Binder mutants against a Chitinibacteraceae transposase-family protein

The target is a protein annotated as "Transposase and inactivated derivatives", from Chitinibacteraceae; the sequence may be one domain of it.

Target sequence: MMPPFTLLQLVVEPVDMRLGIEGLSTKIHASLQHSPLEGAAYAFRNQRSNRLKVLLWDRSGVWLAQRRLHHGRFVWPQAGDALFTLDAAQWQWLVSGVDWQRLSPPPLPEYAY

Starting binder sequence: MELDFDEDDFLEIEFYSFDDDGNITRKFRFRFTPNPSTEEIDQAISIVFSRFGRSPSEFLAFFRFFIELFRALFRERS

A model of the two together, with the target as the first chain:
Amino acid sequence: MMPPFTLLQLVVEPVDMRLGIEGLSTKIHASLQHSPLEGAAYAFRNQRSNRLKVLLWDRSGVWLAQRRLHHGRFVWPQAGDALFTLDAAQWQWLVSGVDWQRLSPPPLPEYAY
Amino acid sequence: MELDFDEDDFLEIEFYSFDDDGNITRKFRFRFTPNPSTEEIDQAISIVFSRFGRSPSEFLAFFRFFIELFRALFRERS
């Protein structure tokens, strides 16, 4: 089954998780100088990386998904740009877990195993 | 349940549709355990289809995307 997005964009800098759809949309437009594309997904994390919000625009509306972790964290890129962008092929890389070390900070030993 | 997640994580998925003036015309919200079963997902899809007439395959694709993304980025011990 094809993913419901053409691009997945991870917003590198943490955001305030109290922001809703309007606040996060404003951040995309104003701070990232980017317009939401139909079929684009934008992922945001808090400073502790224990909360994640994902916005996805489609022709019929806006999806907002969020997750809060009791334990653990979300691993996040430390790119030089404001966005770390994945297409569908790179998405397969991310979900496989094998090659994400090339797209992210220095490798952690546990990830190699 | 309050919105207190001390004991368990939650995965929450919302959808909003808007008219040309930016007013919300339709909204739904589902809260799942972090690794929802096929049965939990099917139940949510059934409710959305019965109440909002949205395509089951469309919702399944979005639900699967969100679940897989969260799993791919998660690490148990940092």
């Amino acid at each position: 089954m094809m993913p419901p997005f053409t691009l997945l964009q991870l917003v590198v800098e943490p955001v305030d998780m109290r922001l809703g759809i309007e606040g996060l949309s404003t951040k995309i437009h104003a701070s990232l100088q980017h317009s939401p594309l139909e079929g684009a997904a934008y992922a945001f994390r808090n400073q502790r990386s224990n909360r994640l919000k994902v916005l996805l625009w489609d022709r019929s509306g806006v999806w907002l998904a969020q997750r809060r972790l009791h334990h653990g964290r979300f691993v996040w890129p430390q790119a030089g740009d404001a966005l770390f962008t994945l297409d569908a092929a790179q998405w397969q890389w991310l979900v496989s877990g094998v090659d994400w070390q090339r797209l992210s900070p220095p490798p952690l030993p546990e990830y190699a195993y | 349940m309050e919105l207190d997640f001390d004991e368990d994580d939650f995965l929450e998925i919302e959808f909003y549709s808007f008219d040309d003036d930016g007013n919300i015309t339709r909204k739904f919200r589902f809260r799942f355990t972090p690794n929802p079963s096929t049965e939990e997902i099917d139940q949510a899809i059934s409710i959305v289809f019965s109440r909002f007439g949205r395509s089951p395959s469309e919702f399944l694709a979005f639900f699967r995307f969100f679940i897989e993304l969260f799993r791919a980025l998660f690490r148990e011990r940092s």

All structures here, and every call on whether a mutation helps or hurts binding, are computed predictions that no experiment has confirmed.

The first mutant carries Phe62Ser, in the binder's second helix. Phe62 lies against the target's Pro4, Leu56, Asp58 and Trp63. Following Phe62Ser, the binder–target complex shows strongly impaired predicted binding, so the starting design remains the best design so far. Ser62 hydrogen-bonds to Asp58 and still touches Trp63, but Pro4 and Leu56 are lost. The likely reason is size: one small polar group cannot replace the nonpolar surface of a Phe.

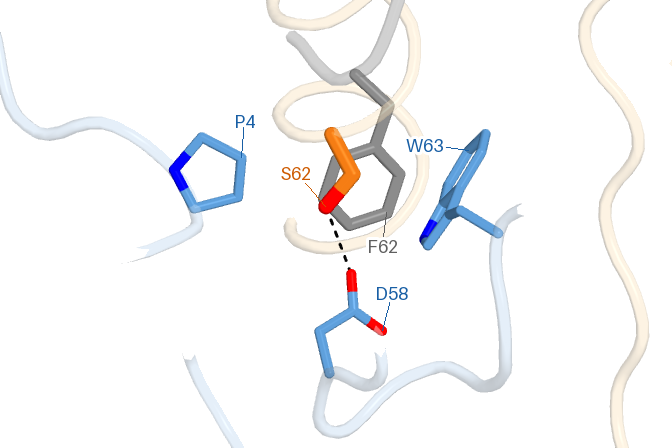
Phe62Ser in close-up, with the old side chain in gray, the new one in orange and the target's Pro4, Asp58 and Trp63 in blue. Only one of the repeated predictions is pictured each time, with dashes for its possible hydrogen bonds; only those that persist from model to model count as bonds in the text.

The next mutant is Ile13Trp, on the binder's first strand, where Ile13 sits against the target's Trp63. Ile13Trp is predicted to be affinity-lowering, and the starting design is kept. Trp13 contacts Ala65 instead of Trp63, and the binder's Phe28 also loses its contact with Trp63. The bulk of Trp is probably too much for this spot.

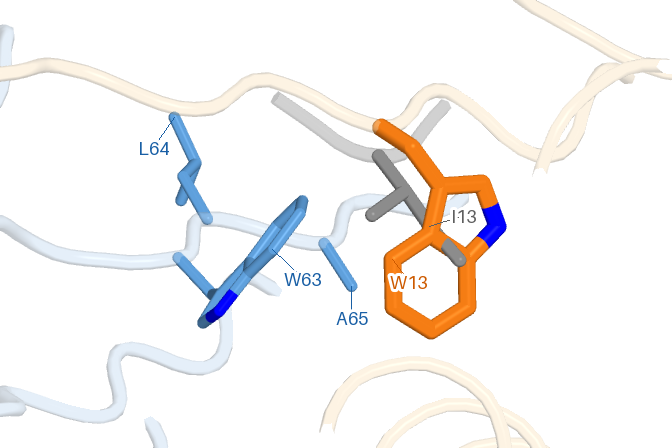
Close-up of Ile13Trp with the target's Trp63, Leu64 and Ala65.

Leu69Pro/Ser78Ala changes two places. Leu69, in the second helix, fills in against the target's Leu8, Val54 and Trp91, while Ser78, at the binder's C-terminal end, touches Arg73. The effect of Leu69Pro/Ser78Ala on predicted binding, judged against the best design so far, is a large reduction, and the mutant is dropped. The binder shifts on the target, Pro69 ends up by Gln92 and Val95, and Ala78 has no lasting contact. Pro disfavors the middle of a helix, which may be part of the cause, but the two mutations are not separated.

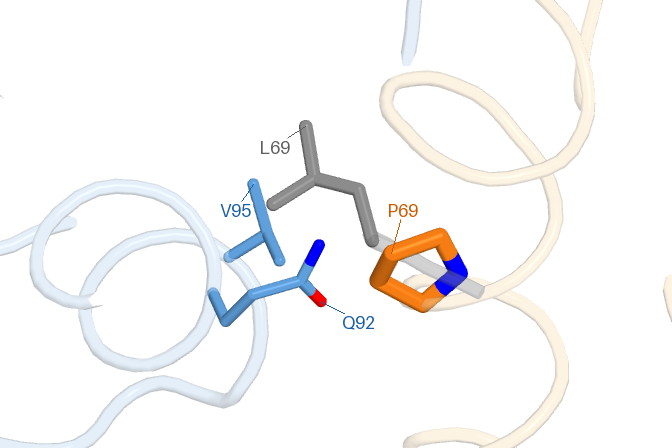
Close-up of Leu69Pro with the target's Gln92 and Val95.

Ile13Ala goes to the small side at position 13, where the starting design has Ile against the target's Trp63. Were the binder to take on Ile13Ala, the predicted result would be a loss of binding, so the starting design still stands. Ala13 only grazes Gln66, and the binder's Phe15 loses Ser60 and Gly61. The side chain is probably too short to cover Trp63.

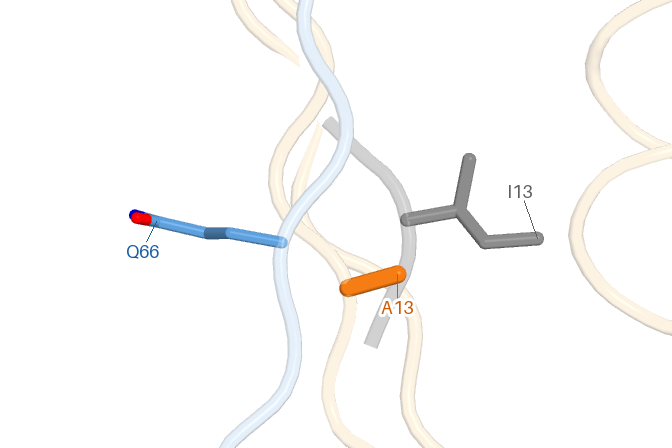
Close-up of Ile13Ala with the target's Gln66.

Leu73Ala is near the end of the second helix. Leu73 rests on the target's Phe74 and Trp76, and its backbone hydrogen-bonds to the backbone of Val75. Tried Leu73Ala; binding to the target drops sharply, per model, and the mutation is not carried forward. The binder shifts, Ala73 now meets Val95 and Ser96, and the backbone bond to Val75 is gone. Ala probably offers too little nonpolar surface to hold this end of the helix in place.

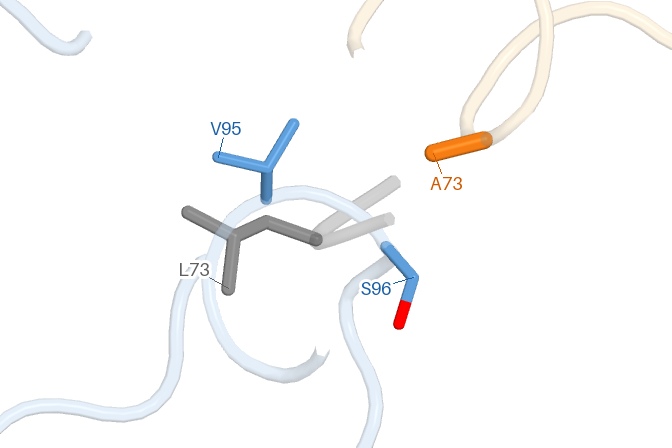
Close-up of Leu73Ala with the target's Val95 and Ser96.

Phe5Asn/Leu69Met pairs a loop position with a helix position. Phe5 makes only light contact with the target's Arg68 and His70; Leu69 sits against Leu8, Val54 and Trp91. Following Phe5Asn/Leu69Met, the complex shows strongly impaired predicted binding, and the starting design is kept. The binder shifts, Asn5 has no steady contact, and Met69 reaches Val95 but none of Leu69's former partners. Met is also nonpolar, so the lost fit around position 69 may matter more than polarity, though Phe5Asn could contribute.

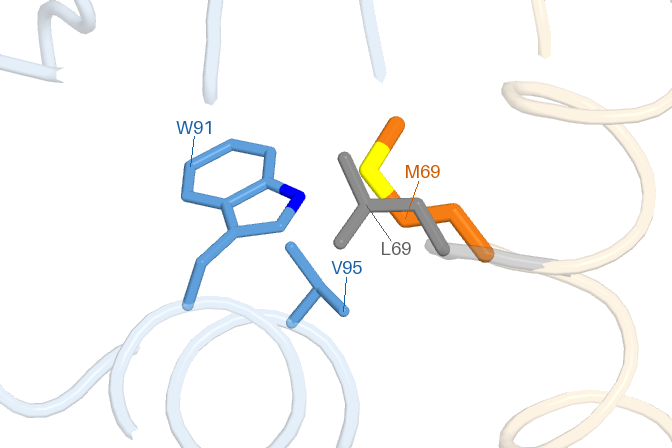
Close-up of Leu69Met with the target's Trp91 and Val95.

Leu60Phe/Phe65Tyr lies wholly in the second helix. Leu60 has no steady target contact, while Phe65 is buried among the target's Pro4, Phe5, Ala41, Leu56 and Trp91. The Leu60Phe/Phe65Tyr mutant is predicted to be strongly affinity-lowering and is set aside. The binder shifts; Tyr65 hydrogen-bonds to Trp91 and touches Met1, Met2, Pro3, Pro4 and Phe5, but loses Ala41 and Leu56. The added hydroxyl may suit this nonpolar pocket poorly, although Leu60Phe is not ruled out as a cause.

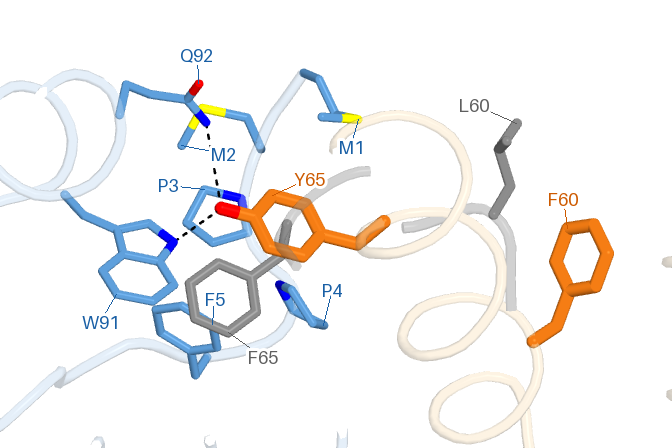
Close-up of Leu60Phe and Phe65Tyr with the target's Met1, Met2, Pro3, Pro4, Phe5, Trp91 and Gln92.

Tyr16Arg/Phe65Val combines a first-strand position with the same helix pocket. Tyr16 touches the target's Ile21 and pairs with Val62, backbone to backbone; Phe65 has the surroundings just described. The effect of Tyr16Arg/Phe65Val on predicted binding, judged against the best design so far, is a reduction, so the starting design stays. Arg16 keeps both of Tyr16's contacts and adds a salt bridge with Glu22, whereas Val65 retains only Phe5 and Trp91. The smaller Val probably leaves the pocket underfilled, and the new salt bridge does not make up for the loss.

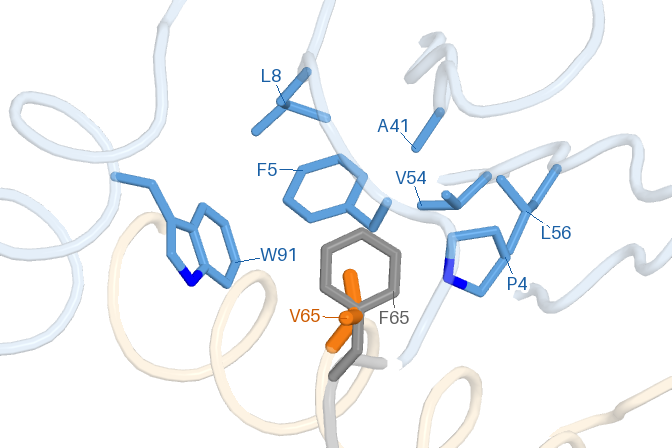
Close-up of Phe65Val with the target's Pro4, Phe5, Leu8, Ala41, Val54, Leu56 and Trp91.

Phe15Leu is on the first strand, where Phe15 lies along the target's Ser60, Gly61, Val62 and Trp63. Were the binder to take on Phe15Leu, the predicted result would be an improvement in binding, and this mutant becomes the best design so far. Leu15 keeps only Trp63, while the binder's Phe62 gains Leu64 and Ala65. Ile13 and Phe28 both lose Trp63. A smaller side chain may let its neighbors settle better, but the contacts alone do not clearly explain the gain.

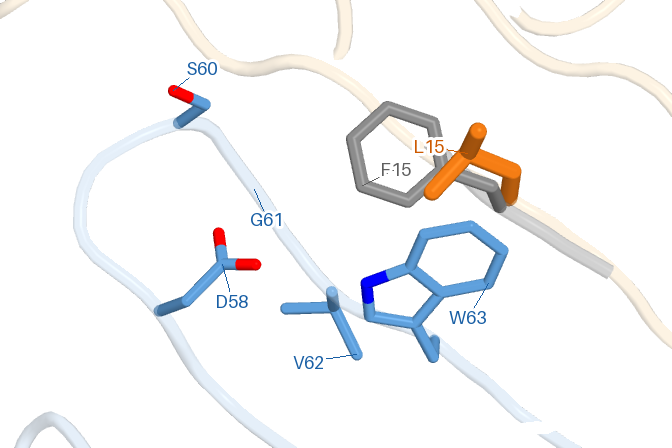
Close-up of Phe15Leu with the target's Asp58, Ser60, Gly61, Val62 and Trp63.

Ile13Ala is now tried with Leu15 in place. In this design Ile13 sits against the target's Ala65 rather than Trp63. Tried Ile13Ala; binding to the target drops sharply, per model, and the Phe15Leu design is kept. Ala13 has no steady target contact, though the binder's Leu69 touches Val54. As before, Ala is probably too small to reach across.

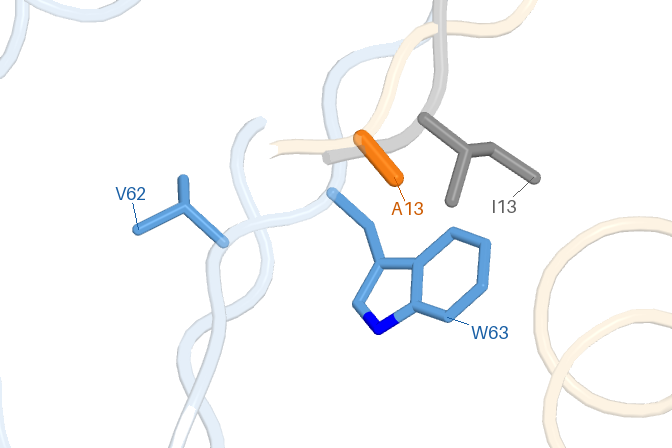
Close-up of Ile13Ala with the target's Val62 and Trp63.

Phe65Tyr is next, this time without any change at position 60. Phe65 here contacts the target's Pro4, Phe5, Leu8, Ala41, Val54 and Trp91. Following Phe65Tyr, the complex shows strongly impaired predicted binding, and Phe65 is retained. The model does not settle on a reliable placement, so new contacts cannot be read. A hydroxyl in a mostly nonpolar pocket is a plausible cause.

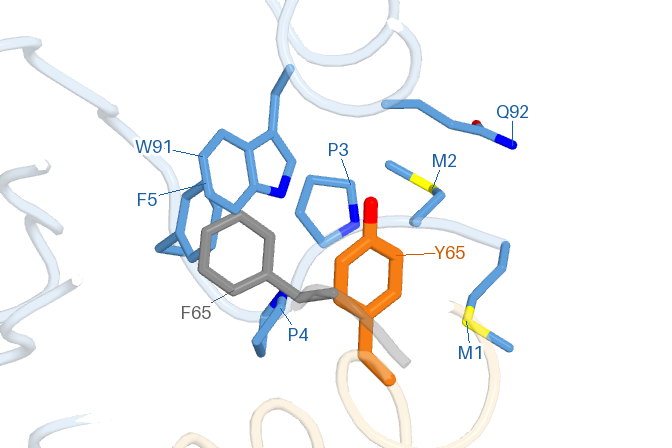
Close-up of Phe65Tyr with the target's Met1, Met2, Pro3, Pro4, Phe5, Trp91 and Gln92.

Phe65His/Phe70Leu changes two Phe residues of the second helix. Phe65 is in the pocket just described, and Phe70 lies against the target's Arg67, Leu69 and Phe74. The Phe65His/Phe70Leu mutant is predicted to be strongly affinity-lowering, so the Phe15Leu design stays in front. Again the placement is too uncertain to interpret. His is more polar than Phe and Leu is not aromatic; either change could be responsible.

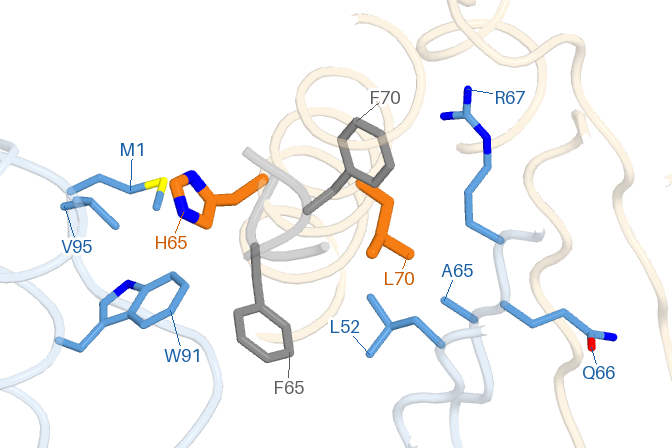
Close-up of Phe65His and Phe70Leu with the target's Met1, Leu52, Ala65, Gln66, Arg67, Trp91 and Val95.

Phe59Ala/Phe62Arg also changes two Phe residues of that helix. Phe59 touches the target's Trp63, and Phe62 covers Leu56, Trp63, Leu64 and Ala65. The effect of Phe59Ala/Phe62Arg on predicted binding, judged against the best design so far, is an improvement, and both mutations are carried forward. Ala59 has no steady contact, but Arg62 keeps Leu56 and Trp63 and forms a salt bridge with Asp58. That opposite charge, on a side chain long enough to keep nonpolar contact, may explain the gain, though the share of each mutation is unknown.

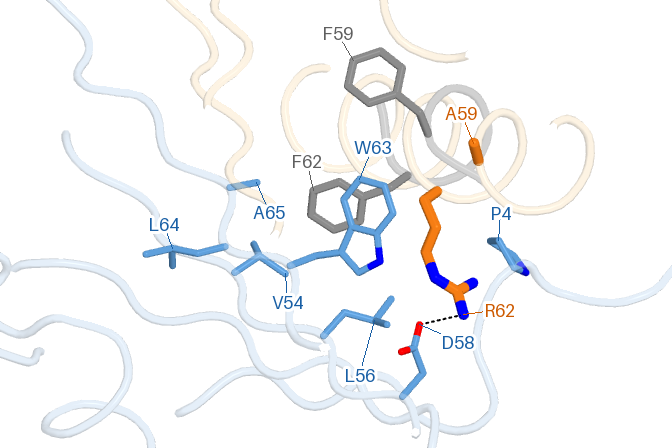
Close-up of Phe59Ala and Phe62Arg with the target's Pro4, Val54, Leu56, Asp58, Trp63, Leu64 and Ala65.

Phe10Trp/Ala61Arg touches two lightly used positions. Phe10, in a loop, brushes the target's Gln66, Arg67 and Arg68, and Ala61, in the second helix, brushes Pro4. Were the binder to take on Phe10Trp/Ala61Arg, the predicted result would be a loss of binding, so neither mutation is kept. Trp10 and Arg61 still make only slight contact, but the neighboring Asp9 loses its salt bridge with Arg67 and its contact with His70. Losing that charge pairing is a likely reason.

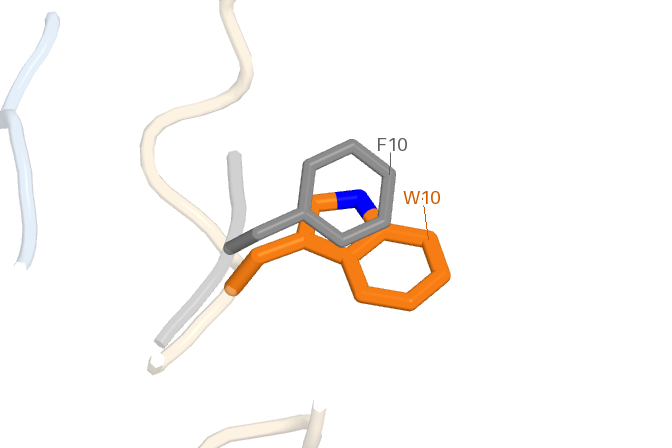
Close-up of Phe10Trp, where no target residue is near enough to be drawn.

Arg29Glu reverses a charge on the binder's second strand, at a residue with no steady target contact. Tried Arg29Glu; binding to the target holds about steady, per model, and the best design so far is unchanged. Glu29 makes no steady contact either, although the side chain of the binder's Ser17 now hydrogen-bonds to the backbone of Ser60. Distance from the target probably explains the small effect.

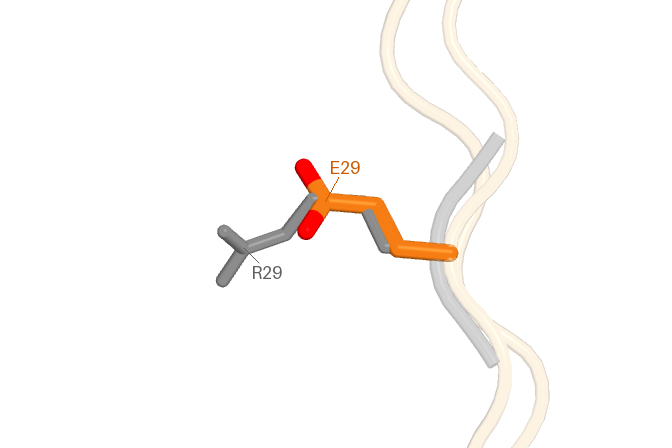
Close-up of Arg29Glu, where no target residue is near enough to be drawn.

Glu58Arg is at the start of the second helix, where the binder's Glu58 lies close to the target's Asp58, a like charge. Following Glu58Arg, the complex shows strongly impaired predicted binding, and Glu58 is kept. Arg58 only skims Asp58, Arg59 and Ser60, while the binder's Arg54 loses its salt bridge with Asp58 and its contact with Ser60. The new positive charge probably disturbs the Arg54 pairing without replacing it.

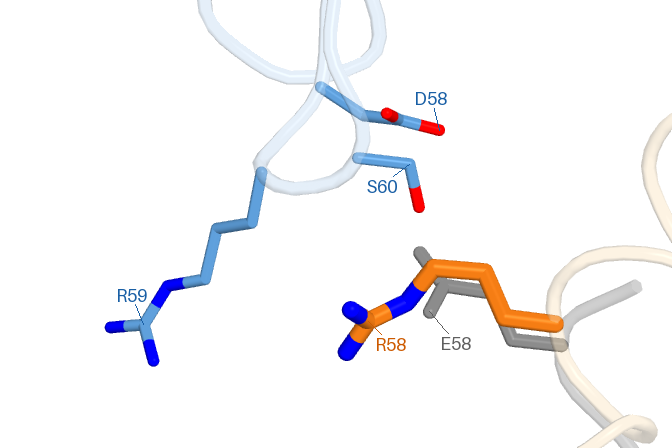
Close-up of Glu58Arg with the target's Asp58, Arg59 and Ser60.

The overall best design is therefore the one carrying Phe15Leu/Phe59Ala/Phe62Arg, and its predicted binding is far stronger than that of the starting design.

Final binder sequence: MELDFDEDDFLEIELYSFDDDGNITRKFRFRFTPNPSTEEIDQAISIVFSRFGRSPSEALARFRFFIELFRALFRERS

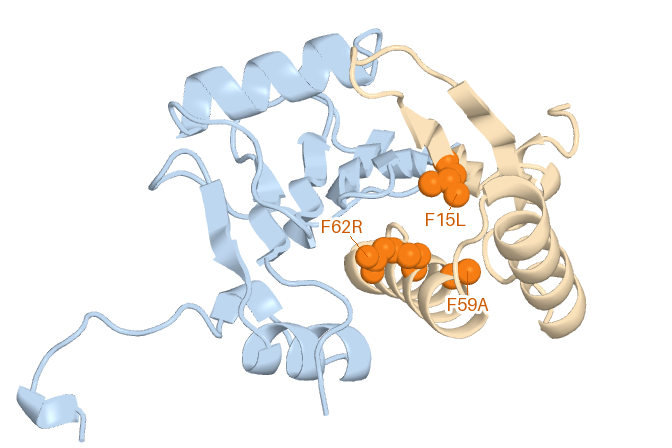
The whole final complex, with the target in pale blue, the binder in pale orange and the side chains that differ from the start as orange spheres.

What this target wants, as far as the predictions go, is a nonpolar second helix framed by a few well-placed charges. Position 65 favors Phe, in a pocket that includes Pro4, Phe5 and Trp91: Tyr alone is predicted to cost a lot, and the mutants with Val or His also lose, though each carries a second mutation. Position 69 favors Leu against Leu8, Val54 and Trp91, with the same caution for Pro and Met. Position 73 favors Leu over Ala. Phe63, Phe66 and Phe70 add nonpolar cover, but only Phe70 was changed, and never alone.

On the first strand, the backbones of Glu12, Glu14 and Tyr16 pair with those of Gln66, Leu64 and Val62. Between them, position 13 favors a mid-sized Ile, since Ala and Trp both lose, and position 15 favors Leu over Phe.

Charge is favored where it meets its opposite: Asp9 with Arg67, and Arg54 and Arg62 with Asp58. At position 62, the long Arg does well alongside Phe59Ala, while the short Ser does badly. The predictions advise against small or more polar replacements in the helix pocket, against Arg at position 58, and against changes that unsettle Asp9. Position 29 seems free to vary, at least from Arg to Glu.